Reading a nanobody interface on an Aliivibrio STAS domain

The binder covers a surface made of loops, neighbouring helices and the C-terminal tail of its target, a STAS domain-containing protein from Aliivibrio. Every structure and binding outcome here is a computed prediction, and none is measured.

Target sequence: MPVMDLCEAKADEIQFNGALDRETVPNIWNKLTKWKPNTTQVKVDLAHVNRIDSAGLVLLLHLIEHAKSKNCHIMLTFVPNQLITLIELSNVESLFADHLNNAKVE

Starting nanobody sequence: QVQLVESGGGLVQAGGSLRLSCVVSGSIKYLNAMGWYRQAPGKQRELVAAILASGDTKYVDSVKGRFTISKDNAKKTVYLQMNSLKPEDTADYFCNLQNIGDRIRAVWGQGTQVTVSS

Structure prediction before any mutation:
Amino acid sequence: MPVMDLCEAKADEIQFNGALDRETVPNIWNKLTKWKPNTTQVKVDLAHVNRIDSAGLVLLLHLIEHAKSKNCHIMLTFVPNQLITLIELSNVESLFADHLNNAKVE
Amino acid sequence: QVQLVESGGGLVQAGGSLRLSCVVSGSIKYLNAMGWYRQAPGKQRELVAAILASGDTKYVDSVKGRFTISKDNAKKTVYLQMNSLKPEDTADYFCNLQNIGDRIRAVWGQGTQVTVSS
Repeated sequence: MPVMDLCEAKADEIQFNGALDRETVPNIWNKLTKWKPNTTQVKVDLAHVNRIDSAGLVLLLHLIEHAKSKNCHIMLTFVPNQLITLIELSNVESLFADHLNNAKVE
Repeated sequence: QVQLVESGGGLVQAGGSLRLSCVVSGSIKYLNAMGWYRQAPGKQRELVAAILASGDTKYVDSVKGRFTISKDNAKKTVYLQMNSLKPEDTADYFCNLQNIGDRIRAVWGQGTQVTVSS
């Protein structure tokens, strides 16, 4: 996993790579505060995230609120199971529910 | 109760093929990604392939061009077609989905062993 670019932010997509943790979050957030969406919905691709802790969880919540303030809805894709565990343990499912795509298998 | 049952593992010679199946039972509403993970002895479990409800897929670099993830919604089944197998593909393979029911949680199968001999 290349560590060189932990966050690749485009007007319609954000991709995180590597770690989202207390060591990486401050620099990533500094970059994201300058990001401006150009659409009403932006996909956040987490497929290449290999580590996430509670700082990473908080980063994603701040990103969701930042985008919302700009009339942009974040949709998280390829969510790591580590994040699912953090959401469950932190009792914050309601803060993420509208930001996780759903599919029914009936 | 949501359950995942994998099948299709086994012993195969290098260069061979296997098709893994994962049957989902129970009524579910899940996040739009289902996937296959693998864990070799002494290694951490890693993502192999994922498929979104949209049909979009992602693969770890080491399997691109060799493995194909697919799904059959009518059969509640996710597949992993593994071609051109290499000894480094030897691992336990686990099916995964992220269920949204009473709470958001990961659901895992019991795993199916794939062993690739040289």

Numbering runs sequentially along each chain and follows no antibody scheme. At the start, the binder's CDR1 lies along the target's tail, CDR2 gathers around target Phe78, and CDR3 and the framework meet target Asn81 and the nearby helices. All substitutions are in the binder, and each design is compared with the template, the best design so far.

How is recognition affected by alanine 33 to glutamine and lysine 58 to histidine? Ala33 has no steady contact, while Lys58 forms a salt bridge with target Asp45 and rests on Ala47 and Phe78. Predicted recognition improves, and this becomes the template. Gln33 reaches target Phe78 and hydrogen bonds to the Val79 backbone, and His58 keeps the packing without the salt bridge. The longer reach at 33 may outweigh that loss, though neither substitution is tested alone.

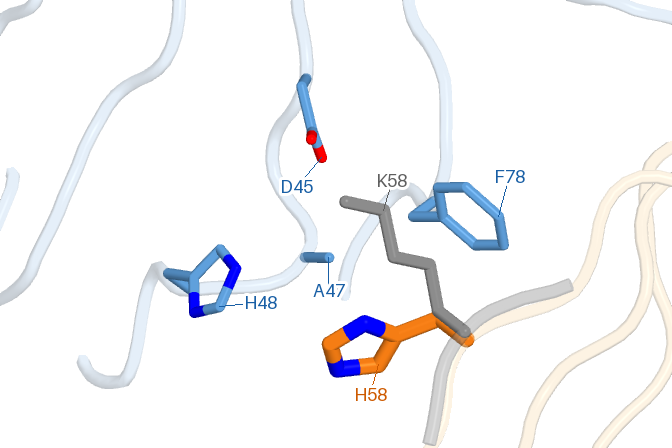
Lysine 58 to histidine near target Asp45, Ala47 and Phe78, with the old side chain gray, the new one orange and target residues blue. Here and below, any dashes link polar atoms that lie close in one sampled model; only those that persist from model to model count as bonds in the text.

Would alanine 50 to threonine and glutamine 98 to alanine disrupt binding? Ala50 touches target Phe78, and Gln98 lies against target Ile84 while hydrogen bonding to Asn81 and the Val79 backbone. Yes, predicted binding weakens, so the template stays. Both packing contacts survive and binder Leu31 picks up target Val105, but alanine cannot make glutamine's hydrogen bonds, which is the likely cost.

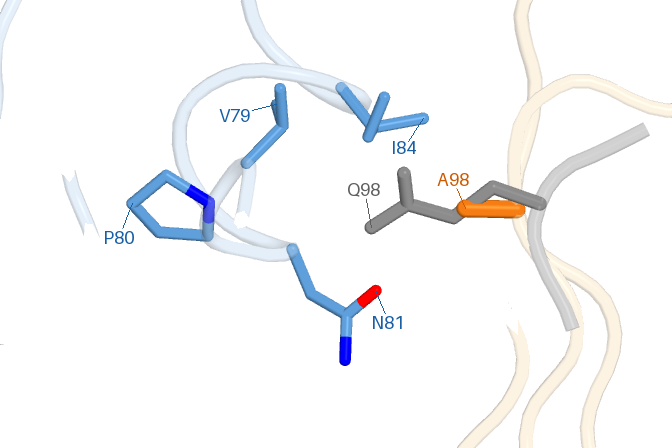
Glutamine 98 to alanine beside target Val79, Asn81 and Ile84.

Does the binder do better with leucine 31 to tryptophan and arginine 103 to lysine? Leu31 pairs backbone to backbone with target Ala103. Binder Arg103 bonds to the target's Glu88 backbone and forms a salt bridge with Glu93. No, predicted binding is about the same, and neither is kept. Trp31 retains the pairing and leans on target Ala103 and Val105, while Lys103 only grazes Glu93. A gain may offset a loss.

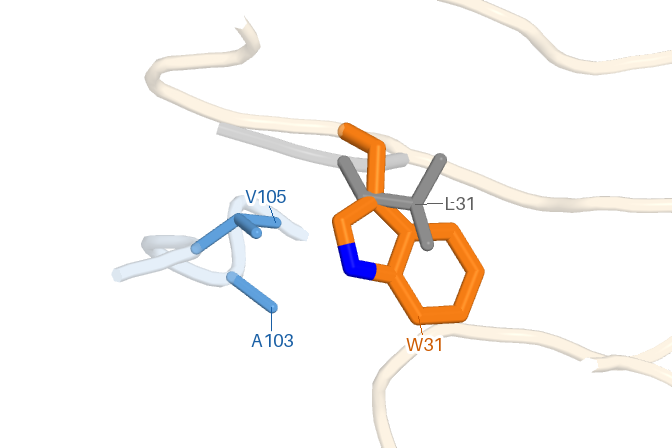
Leucine 31 to tryptophan beside target Ala103 and Val105.

Might binding be poorer with lysine 29 to aspartate, leucine 31 to phenylalanine, asparagine 32 to isoleucine and leucine 52 to threonine? Lys29 and Leu31 pair with the target backbone at Val105 and Ala103, Asn32 bonds to its Asn101 backbone, and Leu52 covers its Thr77 and Phe78. No, this design should bind better, and it becomes the template. Both pairings persist, Thr52 still meets Phe78, and Ile32 settles against target Leu100. That hydrophobic contact plausibly helps, but the credit belongs to the group.

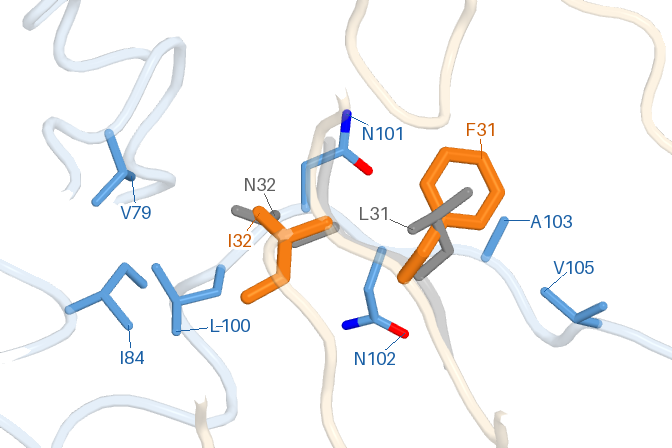
Leucine 31 to phenylalanine and asparagine 32 to isoleucine near target Leu100, Asn101 and Ala103.

What happens to recognition with tyrosine 30 to glycine, phenylalanine 31 to isoleucine, isoleucine 32 to methionine and arginine 103 to asparagine? Tyr30 lies along target Asn102 to Lys104, Phe31 pairs with Ala103, Ile32 touches Leu100, and binder Arg103 holds Glu88 and Glu93. Predicted recognition suffers, and the template stands. Ile31 and Met32 gain contacts, but Gly30 and Asn103 hardly reach the target, and binder Asp29 loses its backbone pairing. Flexible glycine may loosen CDR1, while asparagine cannot form a salt bridge.

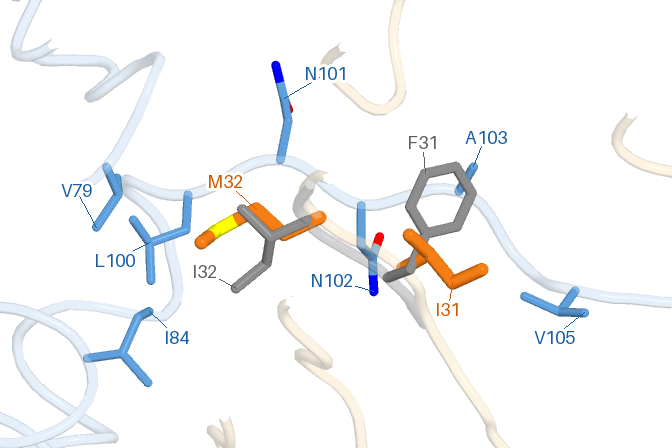
Isoleucine 32 to methionine and phenylalanine 31 to isoleucine near target Val79, Leu100 and Val105.

Would aspartate 56 to tyrosine and arginine 103 to methionine disrupt binding? Asp56 sits against target Phe78, and Arg103 engages target Glu88 and Glu93. Yes, predicted binding falls sharply, and both are dropped. Tyr56 scarcely meets Phe78, and Met103 rests on Glu88 without polar bonds. An uncharged side chain probably suits this acidic patch poorly, though Tyr56 may share the blame.

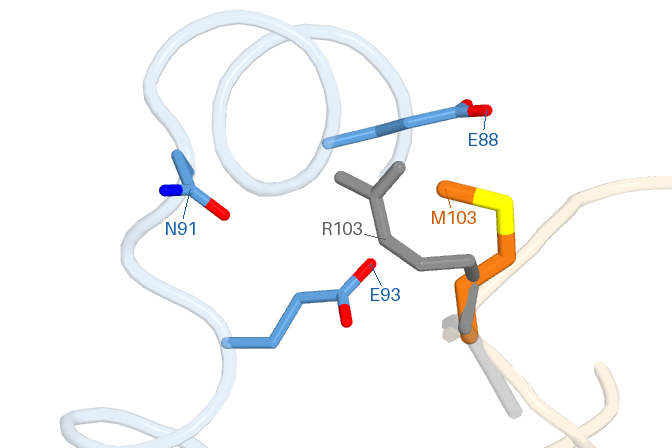
Arginine 103 to methionine among target Glu88, Asn91 and Glu93.

Is binding better with aspartate 56 to isoleucine and isoleucine 104 to phenylalanine? Asp56 borders target Phe78, and Ile104 touches target Ile84 and Glu93. No, it is predicted to be worse, so the template remains. Ile56 keeps its contact, and Phe104 adds target Ile87, Leu100 and a backbone hydrogen bond with Glu93. However, binder Arg105 loses its salt bridge to target Glu88, perhaps because the ring shifts CDR3.

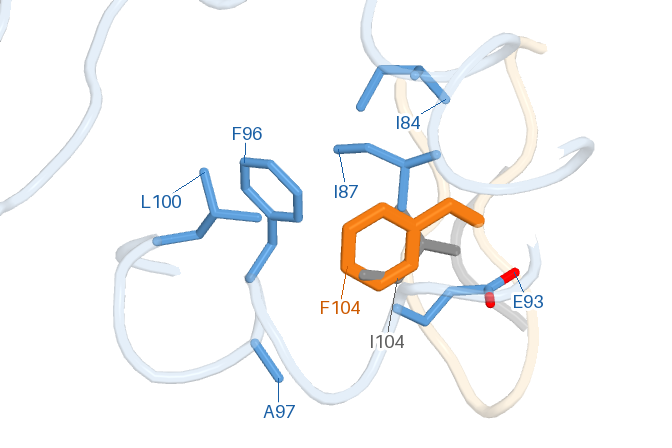
Isoleucine 104 to phenylalanine among target Ile84, Ile87, Glu93 and Leu100.

Might isoleucine 32 to glutamine and isoleucine 104 to arginine give poorer binding? These isoleucines meet target Leu100 and the Ile84 and Glu93 pair, respectively. Yes, much poorer binding is expected, and neither is adopted. The model cannot place the binder reliably, so new contacts are unknown. Long polar side chains probably fit badly against leucine and isoleucine.

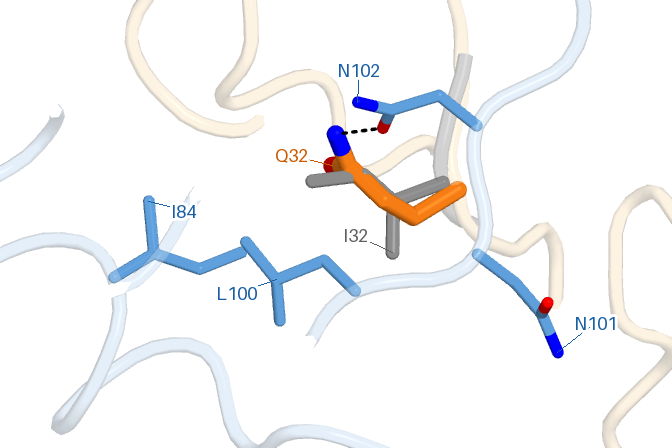
Isoleucine 32 to glutamine near target Ile84, Leu100 and Asn101.

How does recognition respond to tyrosine 30 to phenylalanine and aspartate 56 to leucine? Tyr30 lines target Asn102 to Lys104, and Asp56 adjoins target Phe78. Predicted recognition declines, leaving the template unchanged. Both replacements touch the same residues as before, so the contacts offer no explanation. Each removes a polar group, which may matter at these positions.

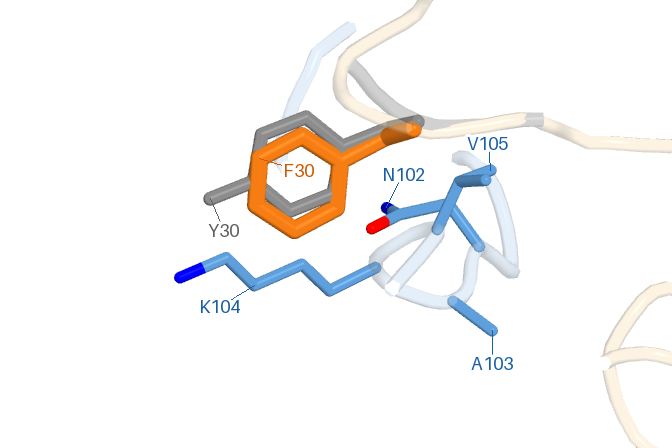
Tyrosine 30 to phenylalanine alongside target Asn102, Ala103 and Lys104.

Would isoleucine 32 to arginine, alanine 50 to threonine, aspartate 56 to isoleucine and arginine 105 to lysine disrupt binding? Ile32 meets target Leu100, Ala50 and Asp56 flank target Phe78, and Arg105 forms a salt bridge with target Glu88. Yes, predicted binding is severely disrupted, and all are discarded. No dependable pose emerges. A long, charged residue beside Leu100 is one suspect, but Thr50 and Ile56 also appear in earlier weakened designs.

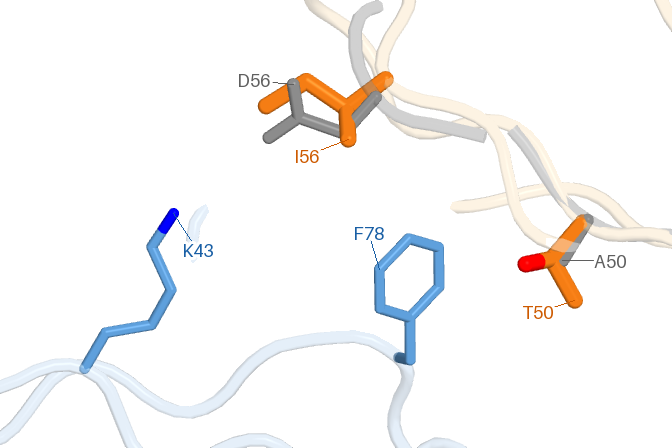
Aspartate 56 to isoleucine and alanine 50 to threonine near target Lys43 and Phe78, with the variant laid onto the template's pose.

Does the binder fare better with isoleucine 32 to glutamate and arginine 105 to asparagine? The old residues contact target Leu100 and Glu88, respectively. No, it is predicted to bind far worse, and the template holds. The pose is again uncertain. Glutamate would bring charge to a hydrophobic contact and asparagine would give up a salt bridge, so either could be responsible.

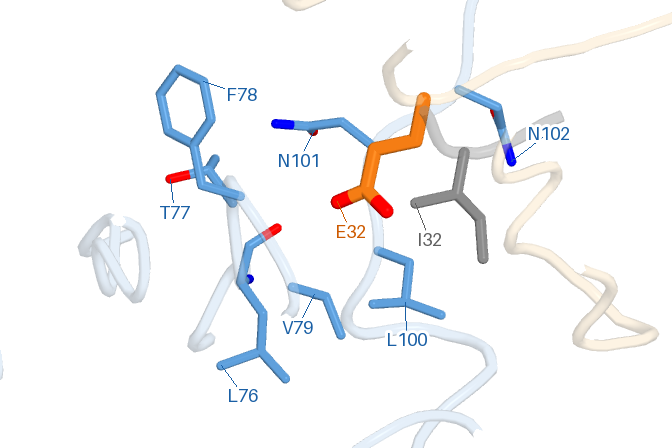
Isoleucine 32 to glutamate near target Val79, Leu100 and Asn101.

Might binding be poorer with isoleucine 28 to leucine, glutamine 33 to leucine, arginine 103 to lysine and isoleucine 104 to valine? Ile28 touches target Val105, Gln33 holds Phe78 and Val79, binder Arg103 engages Glu88 and Glu93, and Ile104 meets Ile84 and Glu93. Yes, far poorer binding is expected, and none is retained. The modelled binder moves, with Leu33 on target Leu95, Val104 on Val25, Pro26 and Ala55, Lys103 brushing Pro26, and Leu28 lacking a steady partner. Losing Gln33's hydrogen bond while altering other anchors may unseat it.

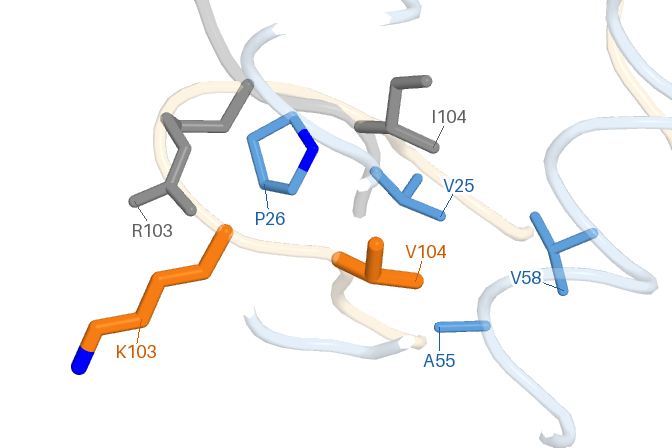
Isoleucine 104 to valine and arginine 103 to lysine near target Val25, Pro26 and Ala55, with the template laid onto the new pose.

What is the effect on recognition of tyrosine 30 to glutamate and asparagine 99 to tyrosine? Tyr30 rests along target Asn102 to Lys104, and Asn99 has no steady contact. Predicted recognition improves, making this the template. Glu30 hydrogen bonds to target Asn102 and still lies against Ala103 and Lys104. Binder Thr52 also gains a bond to target Asn101, and Ala106 reaches Ile84. A hydrogen bond acceptor seems to suit the polar tail, though Tyr99, which has no steady contact either, could help by shaping CDR3.

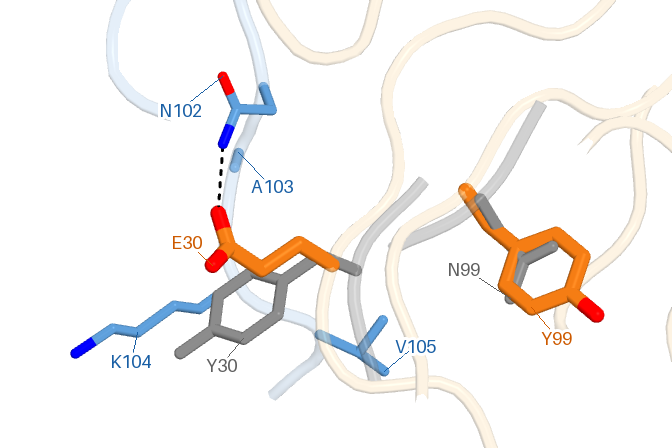
Tyrosine 30 to glutamate and asparagine 99 to tyrosine, with target Asn102, Ala103 and Lys104.

Would phenylalanine 31 to leucine and threonine 52 to glutamate disrupt binding? Phe31 pairs with target Ala103 and touches Val105, while Thr52 meets target Phe78 and bonds to Asn101. No, predicted binding looks about the same, and the template stays. Leu31 keeps only the pairing. Glu52 holds Asn101, reaches Thr77 and bonds to the Phe78 backbone, but binder Gln33 loses its own bond there, and Ala53 and Ser54 lose tail contacts. The exchanges appear to cancel.

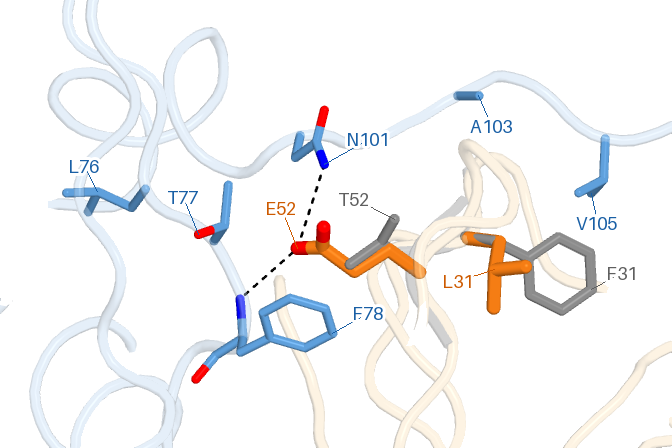
Threonine 52 to glutamate and phenylalanine 31 to leucine near target Phe78, Asn101 and Val105.

Is binding better with glutamine 33 to tyrosine and arginine 103 to tyrosine? Gln33 bonds to the target backbone at Phe78 and Val79, and Arg103 to target Glu88, Asn91 and Glu93. No, it is predicted to be much worse, and both are set aside. No trustworthy pose is found. Bulky rings probably cannot reproduce either set of polar bonds.

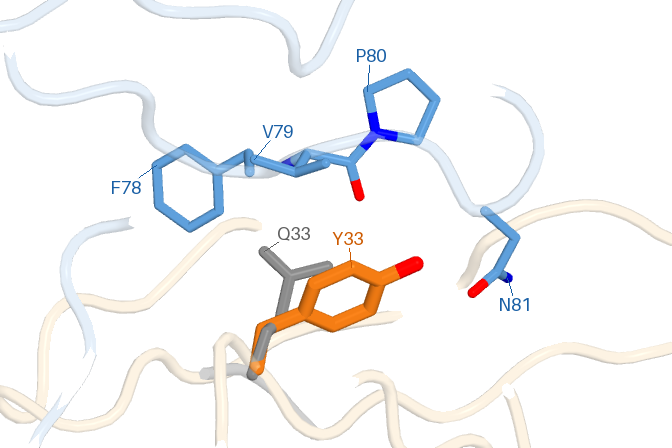
Glutamine 33 to tyrosine near target Phe78 and Val79, with the variant laid onto the template's pose.

Might threonine 52 to aspartate, serine 54 to aspartate, histidine 58 to lysine and alanine 106 to isoleucine give poorer binding? Thr52 and Ser54 bond to target Asn101, Thr52 and His58 touch Phe78, His58 also meets Ala47, and Ala106 meets Ile84. Yes, poorer binding is expected, so the template is kept. Those contacts persist, Lys58 restores the salt bridge to target Asp45, and Ile106 adds Asn81. Yet binder Ile32 and Ile104 both lose target Leu100, which may outweigh the gains.

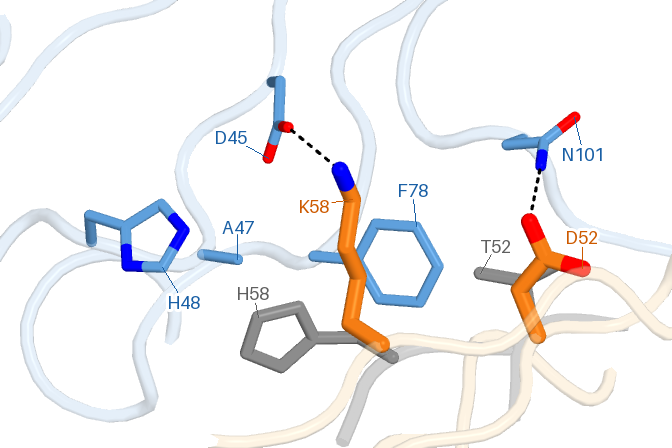
Histidine 58 to lysine and threonine 52 to aspartate near target Asp45, Phe78 and Asn101.

The best design overall carries Asp29, Glu30, Phe31, Ile32, Gln33, Thr52, His58 and Tyr99. It is predicted to bind far better than the starting nanobody, and its interface is modelled with confidence.

Final sequence: QVQLVESGGGLVQAGGSLRLSCVVSGSIDEFIQMGWYRQAPGKQRELVAAITASGDTHYVDSVKGRFTISKDNAKKTVYLQMNSLKPEDTADYFCNLQYIGDRIRAVWGQGTQVTVSS

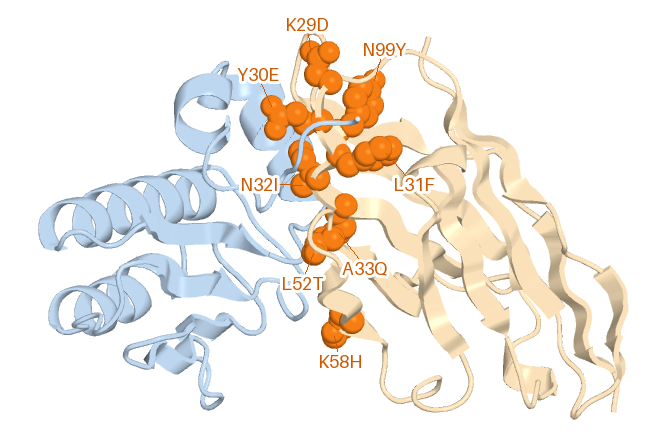
The whole final complex, with the target pale blue, the binder pale orange and side chains that differ from the start as orange spheres.

The predictions favor a binder that pairs with the target's tail through the backbone at positions 29 and 31, where some variation in side chain seems tolerated, and offers a hydrogen bond acceptor at 30. They favor glutamines at 33 and 98 for the target backbone around Val79 and for Asn81, and isoleucines at 32 and 104 against target Leu100 and Ile84. Arginines at 103 and 105 suit target Glu93 and Glu88, and aspartate at 56 forms a salt bridge with target Lys43 in the final model.

They disfavor long polar or charged residues at 32, hydrophobic replacements at 33 or 56, and loss of positive charge at 103. Because the substitutions come in groups, each preference is an inference. Across these predictions, extra contacts are no guarantee of improvement when existing anchors slip.